Engineer: The target is a bacterial AlkB family protein, an alpha-ketoglutarate-dependent dioxygenase, or possibly one domain of it. The site is a largely hydrophobic stretch of strands and nearby loops, and the binder is a 73-residue minibinder.

Target sequence: ARCESLANTPFNSVLENLYRDGQDSMGWHQDNEPELGRNPVIASLNLGDTRRFVLRNLHCKTQIEYELGHGALLIMAGELQHHWRHCVPKTAKPKGERINLTFRHILNY

Starting binder: QYHIYRLNGLEVDLERGIFLLRGEDAIRDLPEILRRIMRLQADLEEAESEEEERAAEQRFFEAIERIRRRRQQ

In silico complex, binder last:
Amino acid sequence: ARCESLANTPFNSVLENLYRDGQDSMGWHQDNEPELGRNPVIASLNLGDTRRFVLRNLHCKTQIEYELGHGALLIMAGELQHHWRHCVPKTAKPKGERINLTFRHILNY
Amino acid sequence: QYHIYRLNGLEVDLERGIFLLRGEDAIRDLPEILRRIMRLQADLEEAESEEEERAAEQRFFEAIERIRRRRQQ
Repeated sequence: ARCESLANTPFNSVLENLYRDGQDSMGWHQDNEPELGRNPVIASLNLGDTRRFVLRNLHCKTQIEYELGHGALLIMAGELQHHWRHCVPKTAKPKGERINLTFRHILNY
Repeated sequence: QYHIYRLNGLEVDLERGIFLLRGEDAIRDLPEILRRIMRLQADLEEAESEEEERAAEQRFFEAIERIRRRRQQ
């Protein structure tokens, strides 16, 4: 497979995001690009300082929040990307570096 | 609406499709846990009744419990 670091998994892609401090952020979005398929399984591995991860429902006011610290692995599956947006908000709290590795399967043609 | 299940460091929200593992041990189990999540997703998409859905969920949690018991033994 293209991504040999993903031993024994179907993932063939990794997206790396560096958060240098609390002012680096990830805006509201969905992982719903067509090349990911209809119901993608997305694995998000977090290394370094703890950051909030927030999901907000597209159809109502429900919000879910996680504090994702070093080594936390969040897997989003099922129909999640059809109903929820997610983000990593900015914070004024002192924060060290965080690296997020997002593992995905990109459909080939 | 599904219940949130907590099982030896794995938090599962089946309705929303969220699976959270905390701690560095998550990486060691990732391939097998991922395979089980994908199996569960396929089984739920194919299920034609609530009974079939519960059976698929039961198989998933039993598999996860086996993985965790191996680590404890």

How do they meet?

Analyst: The binder's third strand pairs with the backbone of target Leu73, Ile75 and Ala77, while its first helix lies against target Thr9, Pro10, Phe11 and Val41. Every structure and outcome here is a computer prediction, with no laboratory measurement behind it.

Engineer: With that binder as the baseline, what about tyrosine in place of Arg16, serine in place of Phe19 and threonine in place of Arg22?

Analyst: This candidate is predicted to be strongly deleterious, and has no reliable placement. In the baseline, Arg16 rests on target Ile64 and Trp84, Phe19 covers target Ile75, and Arg22 makes little contact. Losing the phenyl ring may matter, but no swap is isolated.

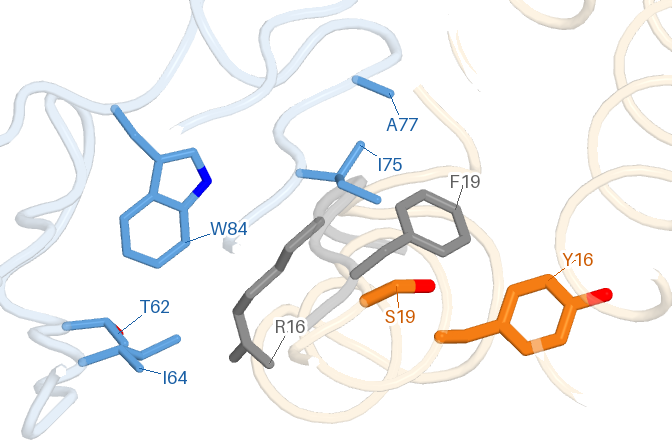
Serine in place of Phe19 and tyrosine in place of Arg16 near target Ile64, Ile75 and Trp84, with old side chains gray, new ones orange and target residues blue. These views use one predicted model apiece and draw its polar contacts as dashes; the text counts only contacts that most of the models share.

Engineer: Leucine in place of Gly17, glutamine in place of Leu21 and serine in place of Pro31?

Analyst: They are expected to hurt badly, leaving the pose uncertain. Gly17 pairs with target Ala77, while Leu21 and Pro31 touch target Leu73 and Thr9. Polar replacements may suit that packing poorly.

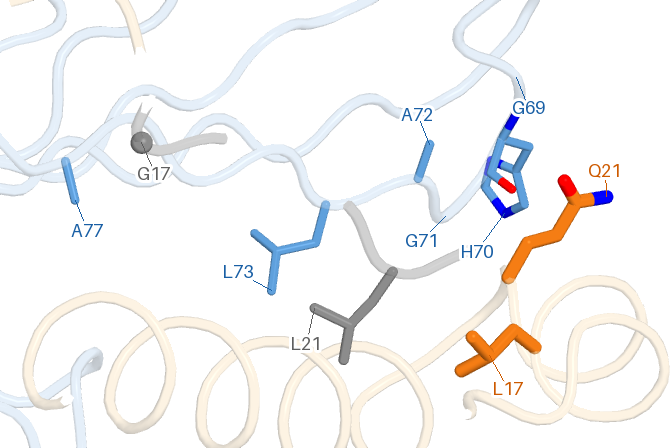
Glutamine in place of Leu21 and leucine in place of Gly17, overlaid on the baseline pose near target Leu73 and Ala77.

Engineer: How about methionine in place of both Gly17 and Phe19?

Analyst: The pair is predicted to be highly deleterious, with no convincing complex. Both positions normally hydrogen-bond to the target backbone, so two flexible side chains might unsettle the strand pairing.

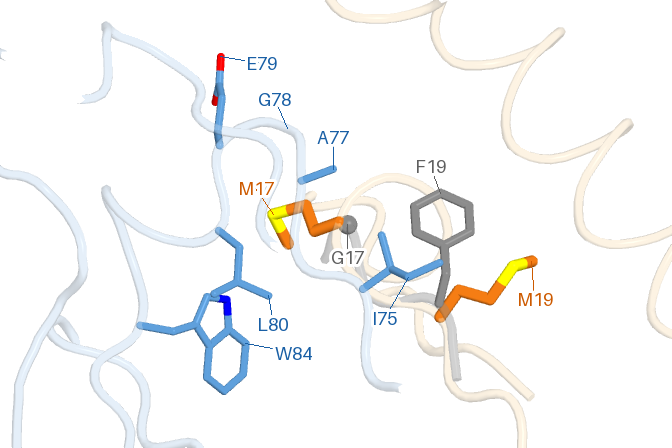
Methionine in place of Gly17 and Phe19, near target Ile75 and Ala77.

Engineer: Arginine in place of Gly17, glutamate in place of Asp29 and leucine in place of Met38?

Analyst: This is predicted to be beneficial and becomes the baseline. Arg17 keeps the backbone bond to target Ala77 and adds packing on Ala77 and Gly78, a plausible source of the gain. In the binder's helix, position 29 has no steady contact either way, Leu38 only grazes target Val41 where methionine packs, and Gln41 loses its bond to target Asn39.

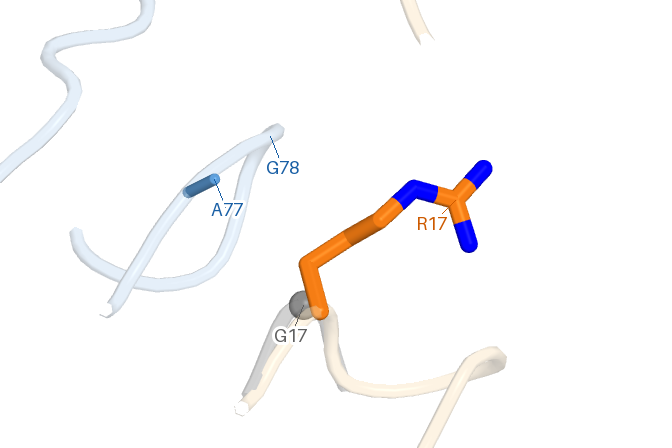
Arginine in place of Gly17, beside target Ala77 and Gly78.

Engineer: What about valine in place of Leu21 and isoleucine in place of Gln41?

Analyst: They are expected to help, and both carry forward. Val21 preserves the backbone bond to target Leu73. Ile41 trades a hydrogen bond to target Gly78 for packing against target Val41 and Ala77, nonpolar partners that probably suit it. Binder Glu45 also bonds to target Asn39.

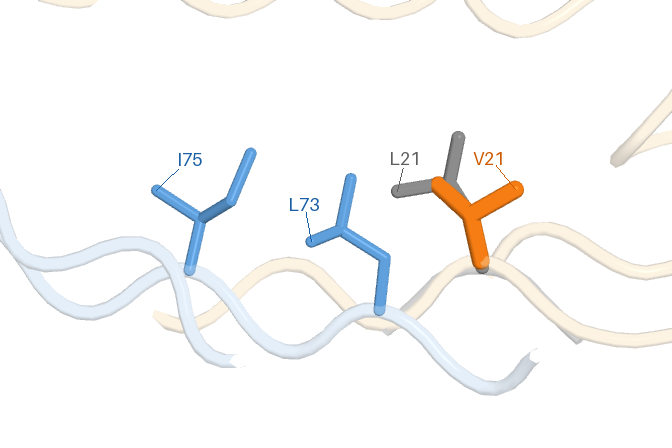
Valine in place of Leu21, near target Leu73 and Ile75.

Engineer: Alanine in place of Leu20, methionine in place of Ile41 and glutamine in place of Glu45?

Analyst: That candidate is expected to hurt greatly. Leu20 nestles against target Tyr66, Leu68 and Leu74, a patch alanine hardly reaches. Met41 keeps target Ala77 but loses target Val41, and Gln45 drops the bond to target Asn39. These losses may add up.

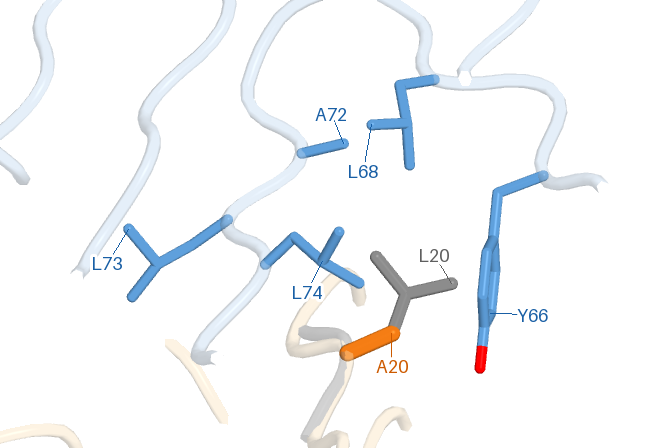
Alanine in place of Leu20, facing target Tyr66, Leu68 and Leu74.

Engineer: Threonine in place of Ile27 and asparagine in place of Leu38?

Analyst: Together they are predicted to be strongly deleterious. Position 27 shifts its contact from target Gly71 to Leu45. In this baseline Leu38 lies against target Thr9, Pro10 and Phe11, whereas asparagine only brushes the surface. A more polar helix face probably fits that loop poorly.

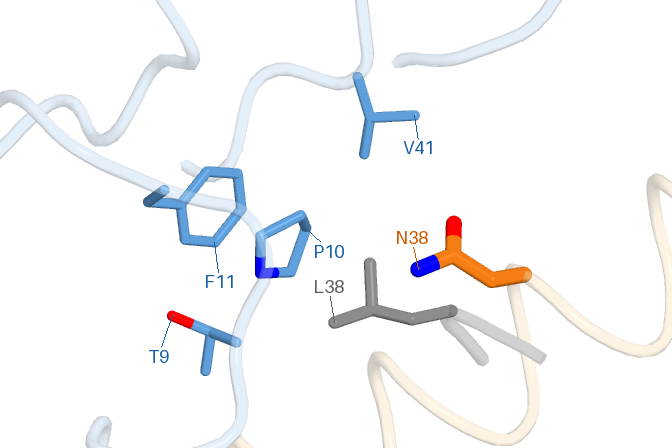
Asparagine in place of Leu38, near target Thr9, Pro10, Phe11 and Val41.

Engineer: On the strand, how do leucine in place of Phe19 and tyrosine in place of Val21 fare?

Analyst: They are expected to hurt severely. Both backbone pairings survive, and Leu19 still touches target Ile75, but binder Ile41 loses target Val41 and Ala77. Moving the aromatic bulk along the strand may displace the helix, which suggests pairing alone is insufficient.

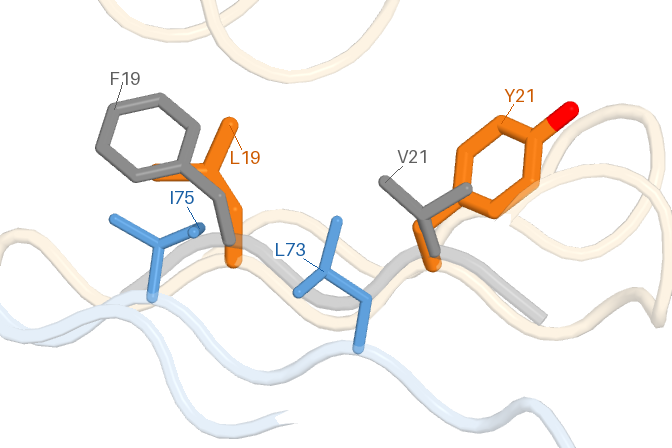
Leucine in place of Phe19 and tyrosine in place of Val21, beside target Leu73 and Ile75.

Engineer: Glycine in place of Arg17, leucine in place of Val21 and alanine in place of Leu30?

Analyst: This is predicted to be deleterious. Positions 17 and 21 keep their backbone bonds, but glycine gives up packing on target Ala77 and Gly78, and Ala30 scarcely reaches target Leu73, which Leu30 covers. Either shortened side chain could contribute.

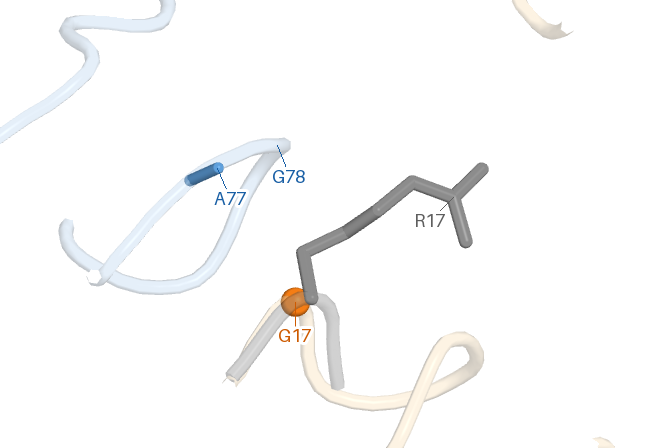
Glycine in place of Arg17, beside target Ala77 and Gly78.

Engineer: Histidine in place of Gln1, phenylalanine in place of Gly9, glutamine in place of Arg22 and methionine in place of Ile64?

Analyst: The set is expected to help, and all four enter the baseline. Like arginine, Gln22 bonds to the backbone of target Glu67 and touches target Ala72. The other positions, in loops and the second helix, make no steady contact before or after, so the contacts leave this gain unexplained.

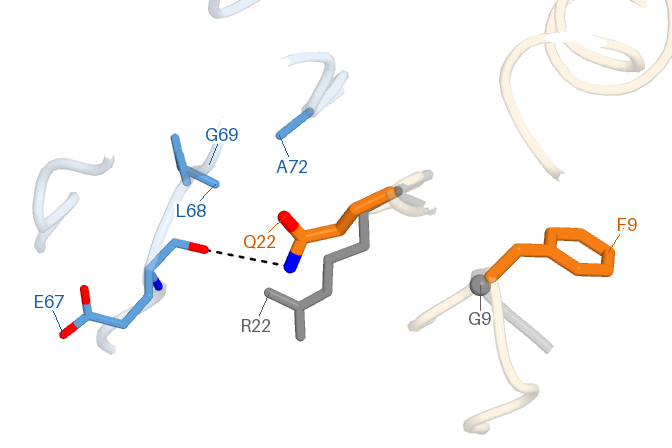
Glutamine in place of Arg22 and phenylalanine in place of Gly9, with target Glu67 and Ala72.

Engineer: Arginine in place of Ile18, aspartate in place of Gln22 and isoleucine in place of Arg39?

Analyst: This is predicted to be highly deleterious, with no dependable pose. Ile18 sits among target Leu55, Tyr66 and Leu80, where burying a charge is probably costly. Asp22 might also repel target Glu67, while binder Arg39 has no steady contact to lose.

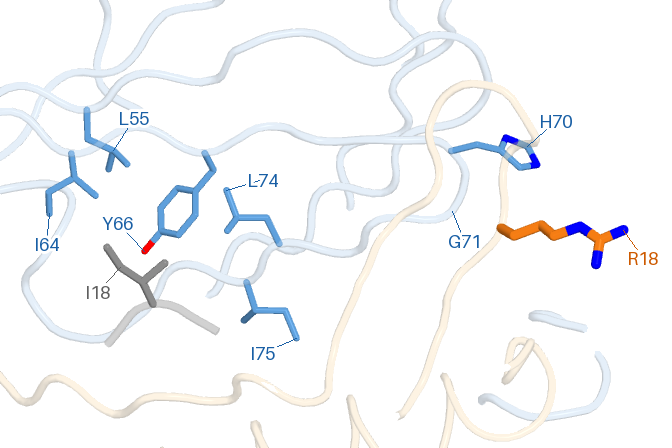
Arginine in place of Ile18, overlaid on the baseline pose near target Leu55, Tyr66 and Leu74.

Engineer: What about glycine in place of Arg17 with phenylalanine in place of Leu38?

Analyst: It is expected to hurt. Phe38 keeps target Phe11 and exchanges target Pro10 for Val41, while glycine again sheds the packing on target Ala77 and Gly78. Both returns to glycine fare worse, which supports arginine, though other swaps accompany each.

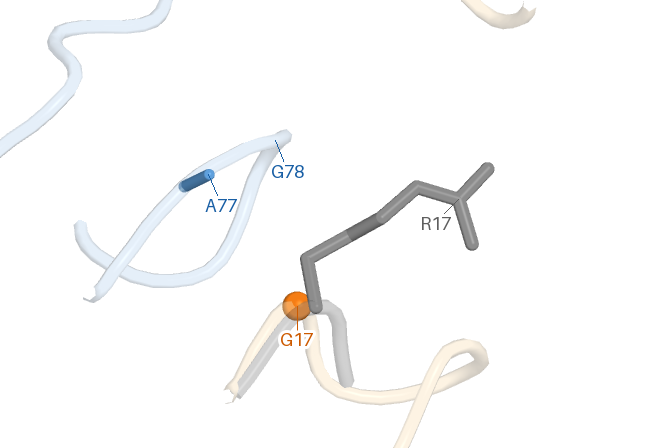
Glycine in place of Arg17, with target Ala77 and Gly78.

Engineer: Arginine in place of Gln22, leucine in place of Asp25 and methionine in place of Pro31?

Analyst: This candidate is predicted to be beneficial and takes over as the baseline. Met31 reaches target Leu6, whereas the previous baseline's proline has no steady contact, and removing proline may also stabilize the helix. Binder Ile18 and Leu34 gain target Leu74 and Ile75. Position 22 loses its contacts and position 25 still has none, so that loop's direct grip seems dispensable.

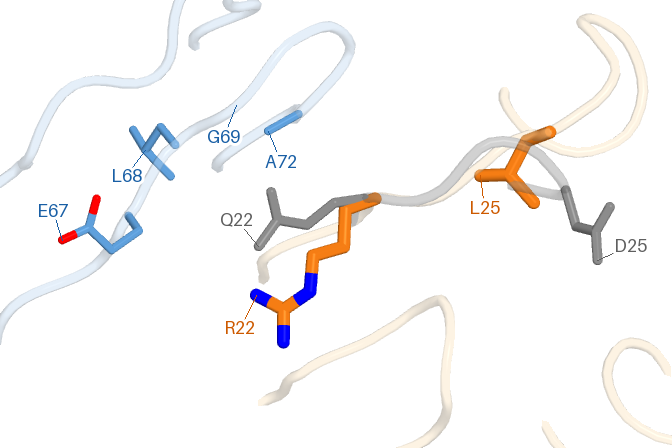
Arginine in place of Gln22 and leucine in place of Asp25, with target Glu67 and Ala72.

Engineer: Valine in place of Phe19, leucine in place of Ile27, lysine in place of Leu34 and phenylalanine in place of Glu45?

Analyst: They are expected to hurt badly, and the binder cannot be placed with confidence. Phe19 and Leu34 both cover target Ile75, so shrinking one and charging the other may break that cluster. Phenylalanine also cannot reproduce Glu45's bond to target Asn39. Ile27 has no steady contact here.

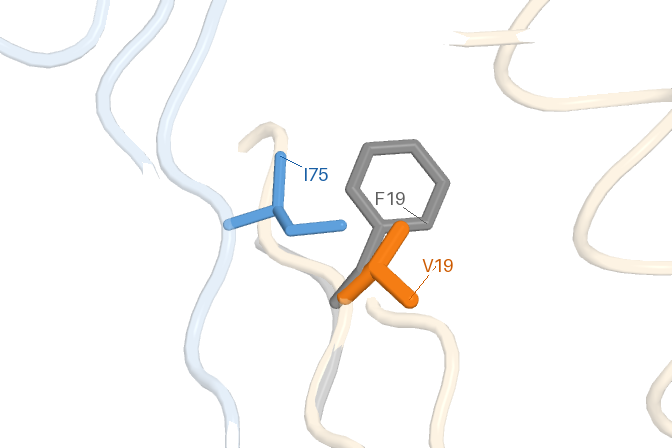
Valine in place of Phe19, beside target Ile75.

Engineer: Leucine in place of Arg16, methionine in place of Arg17, glutamine in place of Val21 and tyrosine in place of Arg22?

Analyst: That is predicted to be strongly deleterious, with no trustworthy arrangement. It alters both ends of the pairing strand, by target Trp84 and Ala77 at one end and target Leu73 at the other. Both candidates with Gln21 lose their pose, but neither isolates it.

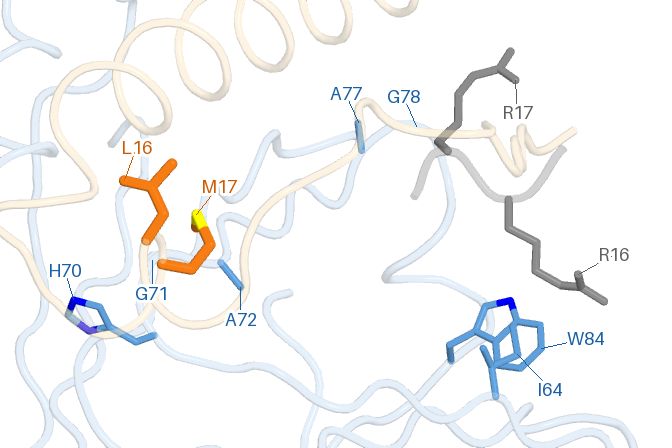
Methionine in place of Arg17 and leucine in place of Arg16, overlaid on the baseline pose near target Ile64, Ala77 and Trp84.

Engineer: Tyrosine in place of Glu11, valine in place of Arg17, tryptophan in place of Leu34 and serine in place of Glu45?

Analyst: These are expected to hurt greatly, and no clear pose emerges. Tryptophan may be too bulky for Leu34's spot against target Ile75. Valine and serine may fall short of target Gly78 and Asn39, respectively. Glu11, on the second strand, only skims target Tyr66.

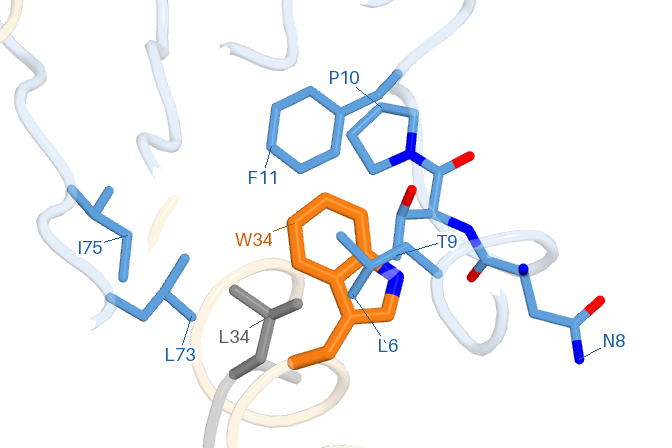
Tryptophan in place of Leu34, overlaid on the baseline pose near target Thr9, Phe11 and Ile75.

Engineer: Phenylalanine in place of Arg16, glutamate in place of Phe19, tryptophan in place of Arg22 and leucine in place of Met31?

Analyst: The combination is predicted to be highly deleterious, leaving the complex unresolved. Glutamate's charge beside target Ile75 is a likely problem, though Arg16's contact with target Trp84 and Met31's with target Leu6 may suffer too. Every candidate replacing Phe19 fares far worse, always alongside other swaps.

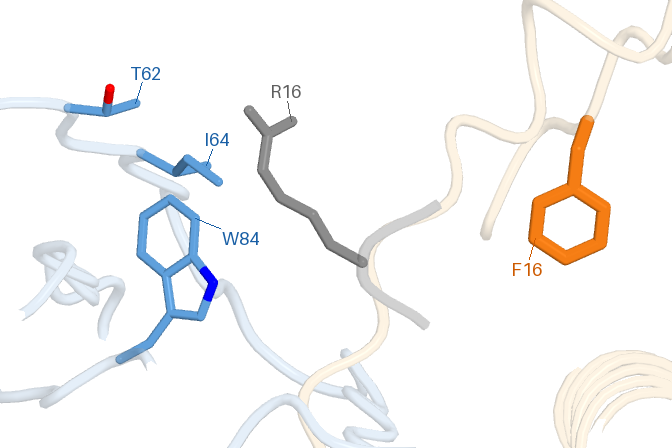
Phenylalanine in place of Arg16, overlaid on the baseline pose near target Thr62, Ile64 and Trp84.

Engineer: Serine in place of Arg22, isoleucine in place of Leu30 and lysine in place of Ile37?

Analyst: They are expected to hurt severely, with no reliable placement. Arg22 and Leu30 make little contact in this baseline, but Ile37 presses on target Ile75. Lysine would bring charge into that nonpolar cluster, a plausible cause.

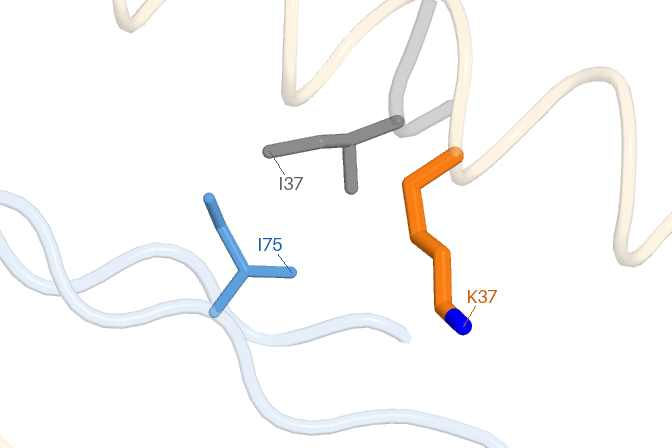
Lysine in place of Ile37, overlaid on the baseline pose beside target Ile75.

Engineer: Which design comes out best overall?

Analyst: The baseline that introduces Met31, whose predicted interface is confident and far better than the starting one. It also carries His1, Phe9, Arg17, Val21, Leu25, Glu29, Leu38, Ile41 and Met64.

Its sequence: HYHIYRLNFLEVDLERRIFLVRGELAIRELMEILRRILRLIADLEEAESEEEERAAEQRFFEAMERIRRRRQQ

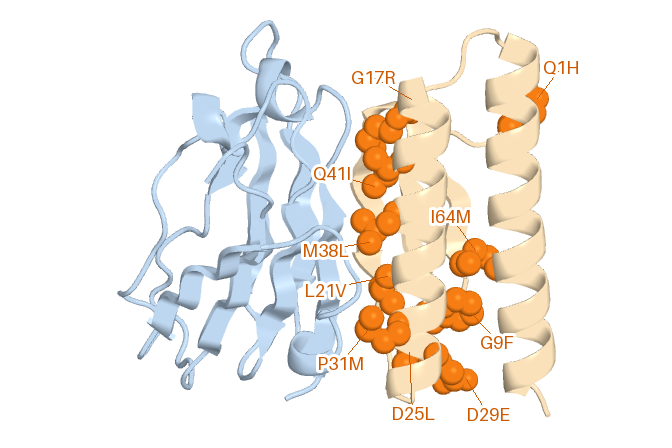
The final complex, with the target pale blue, the binder pale orange and side chains that differ from the start as orange spheres.

Engineer: So what does this target want from a binder?

Analyst: The predictions favor a strand paired through binder positions 17, 19 and 21 with target Ala77, Ile75 and Leu73. They favor long arginine side chains at 16 and 17, phenylalanine at 19, compact valine at 21, and aliphatic Ile18 and Leu20 against target Tyr66 and Leu74.

On the helix, they favor a nonpolar face: Met31 on target Leu6, Leu34 and Ile37 on target Ile75, Leu38 on target Pro10 and Phe11, and Ile41 on target Val41 and Ala77. Glu45 adds a hydrogen bond to target Asn39.

They argue against charge at binder positions 18, 19, 34 and 37, polar residues at 21 and 38, large rings at 21 and 34, and very small residues at 17 and 20. Because the swaps come in groups, each of these preferences remains an inference.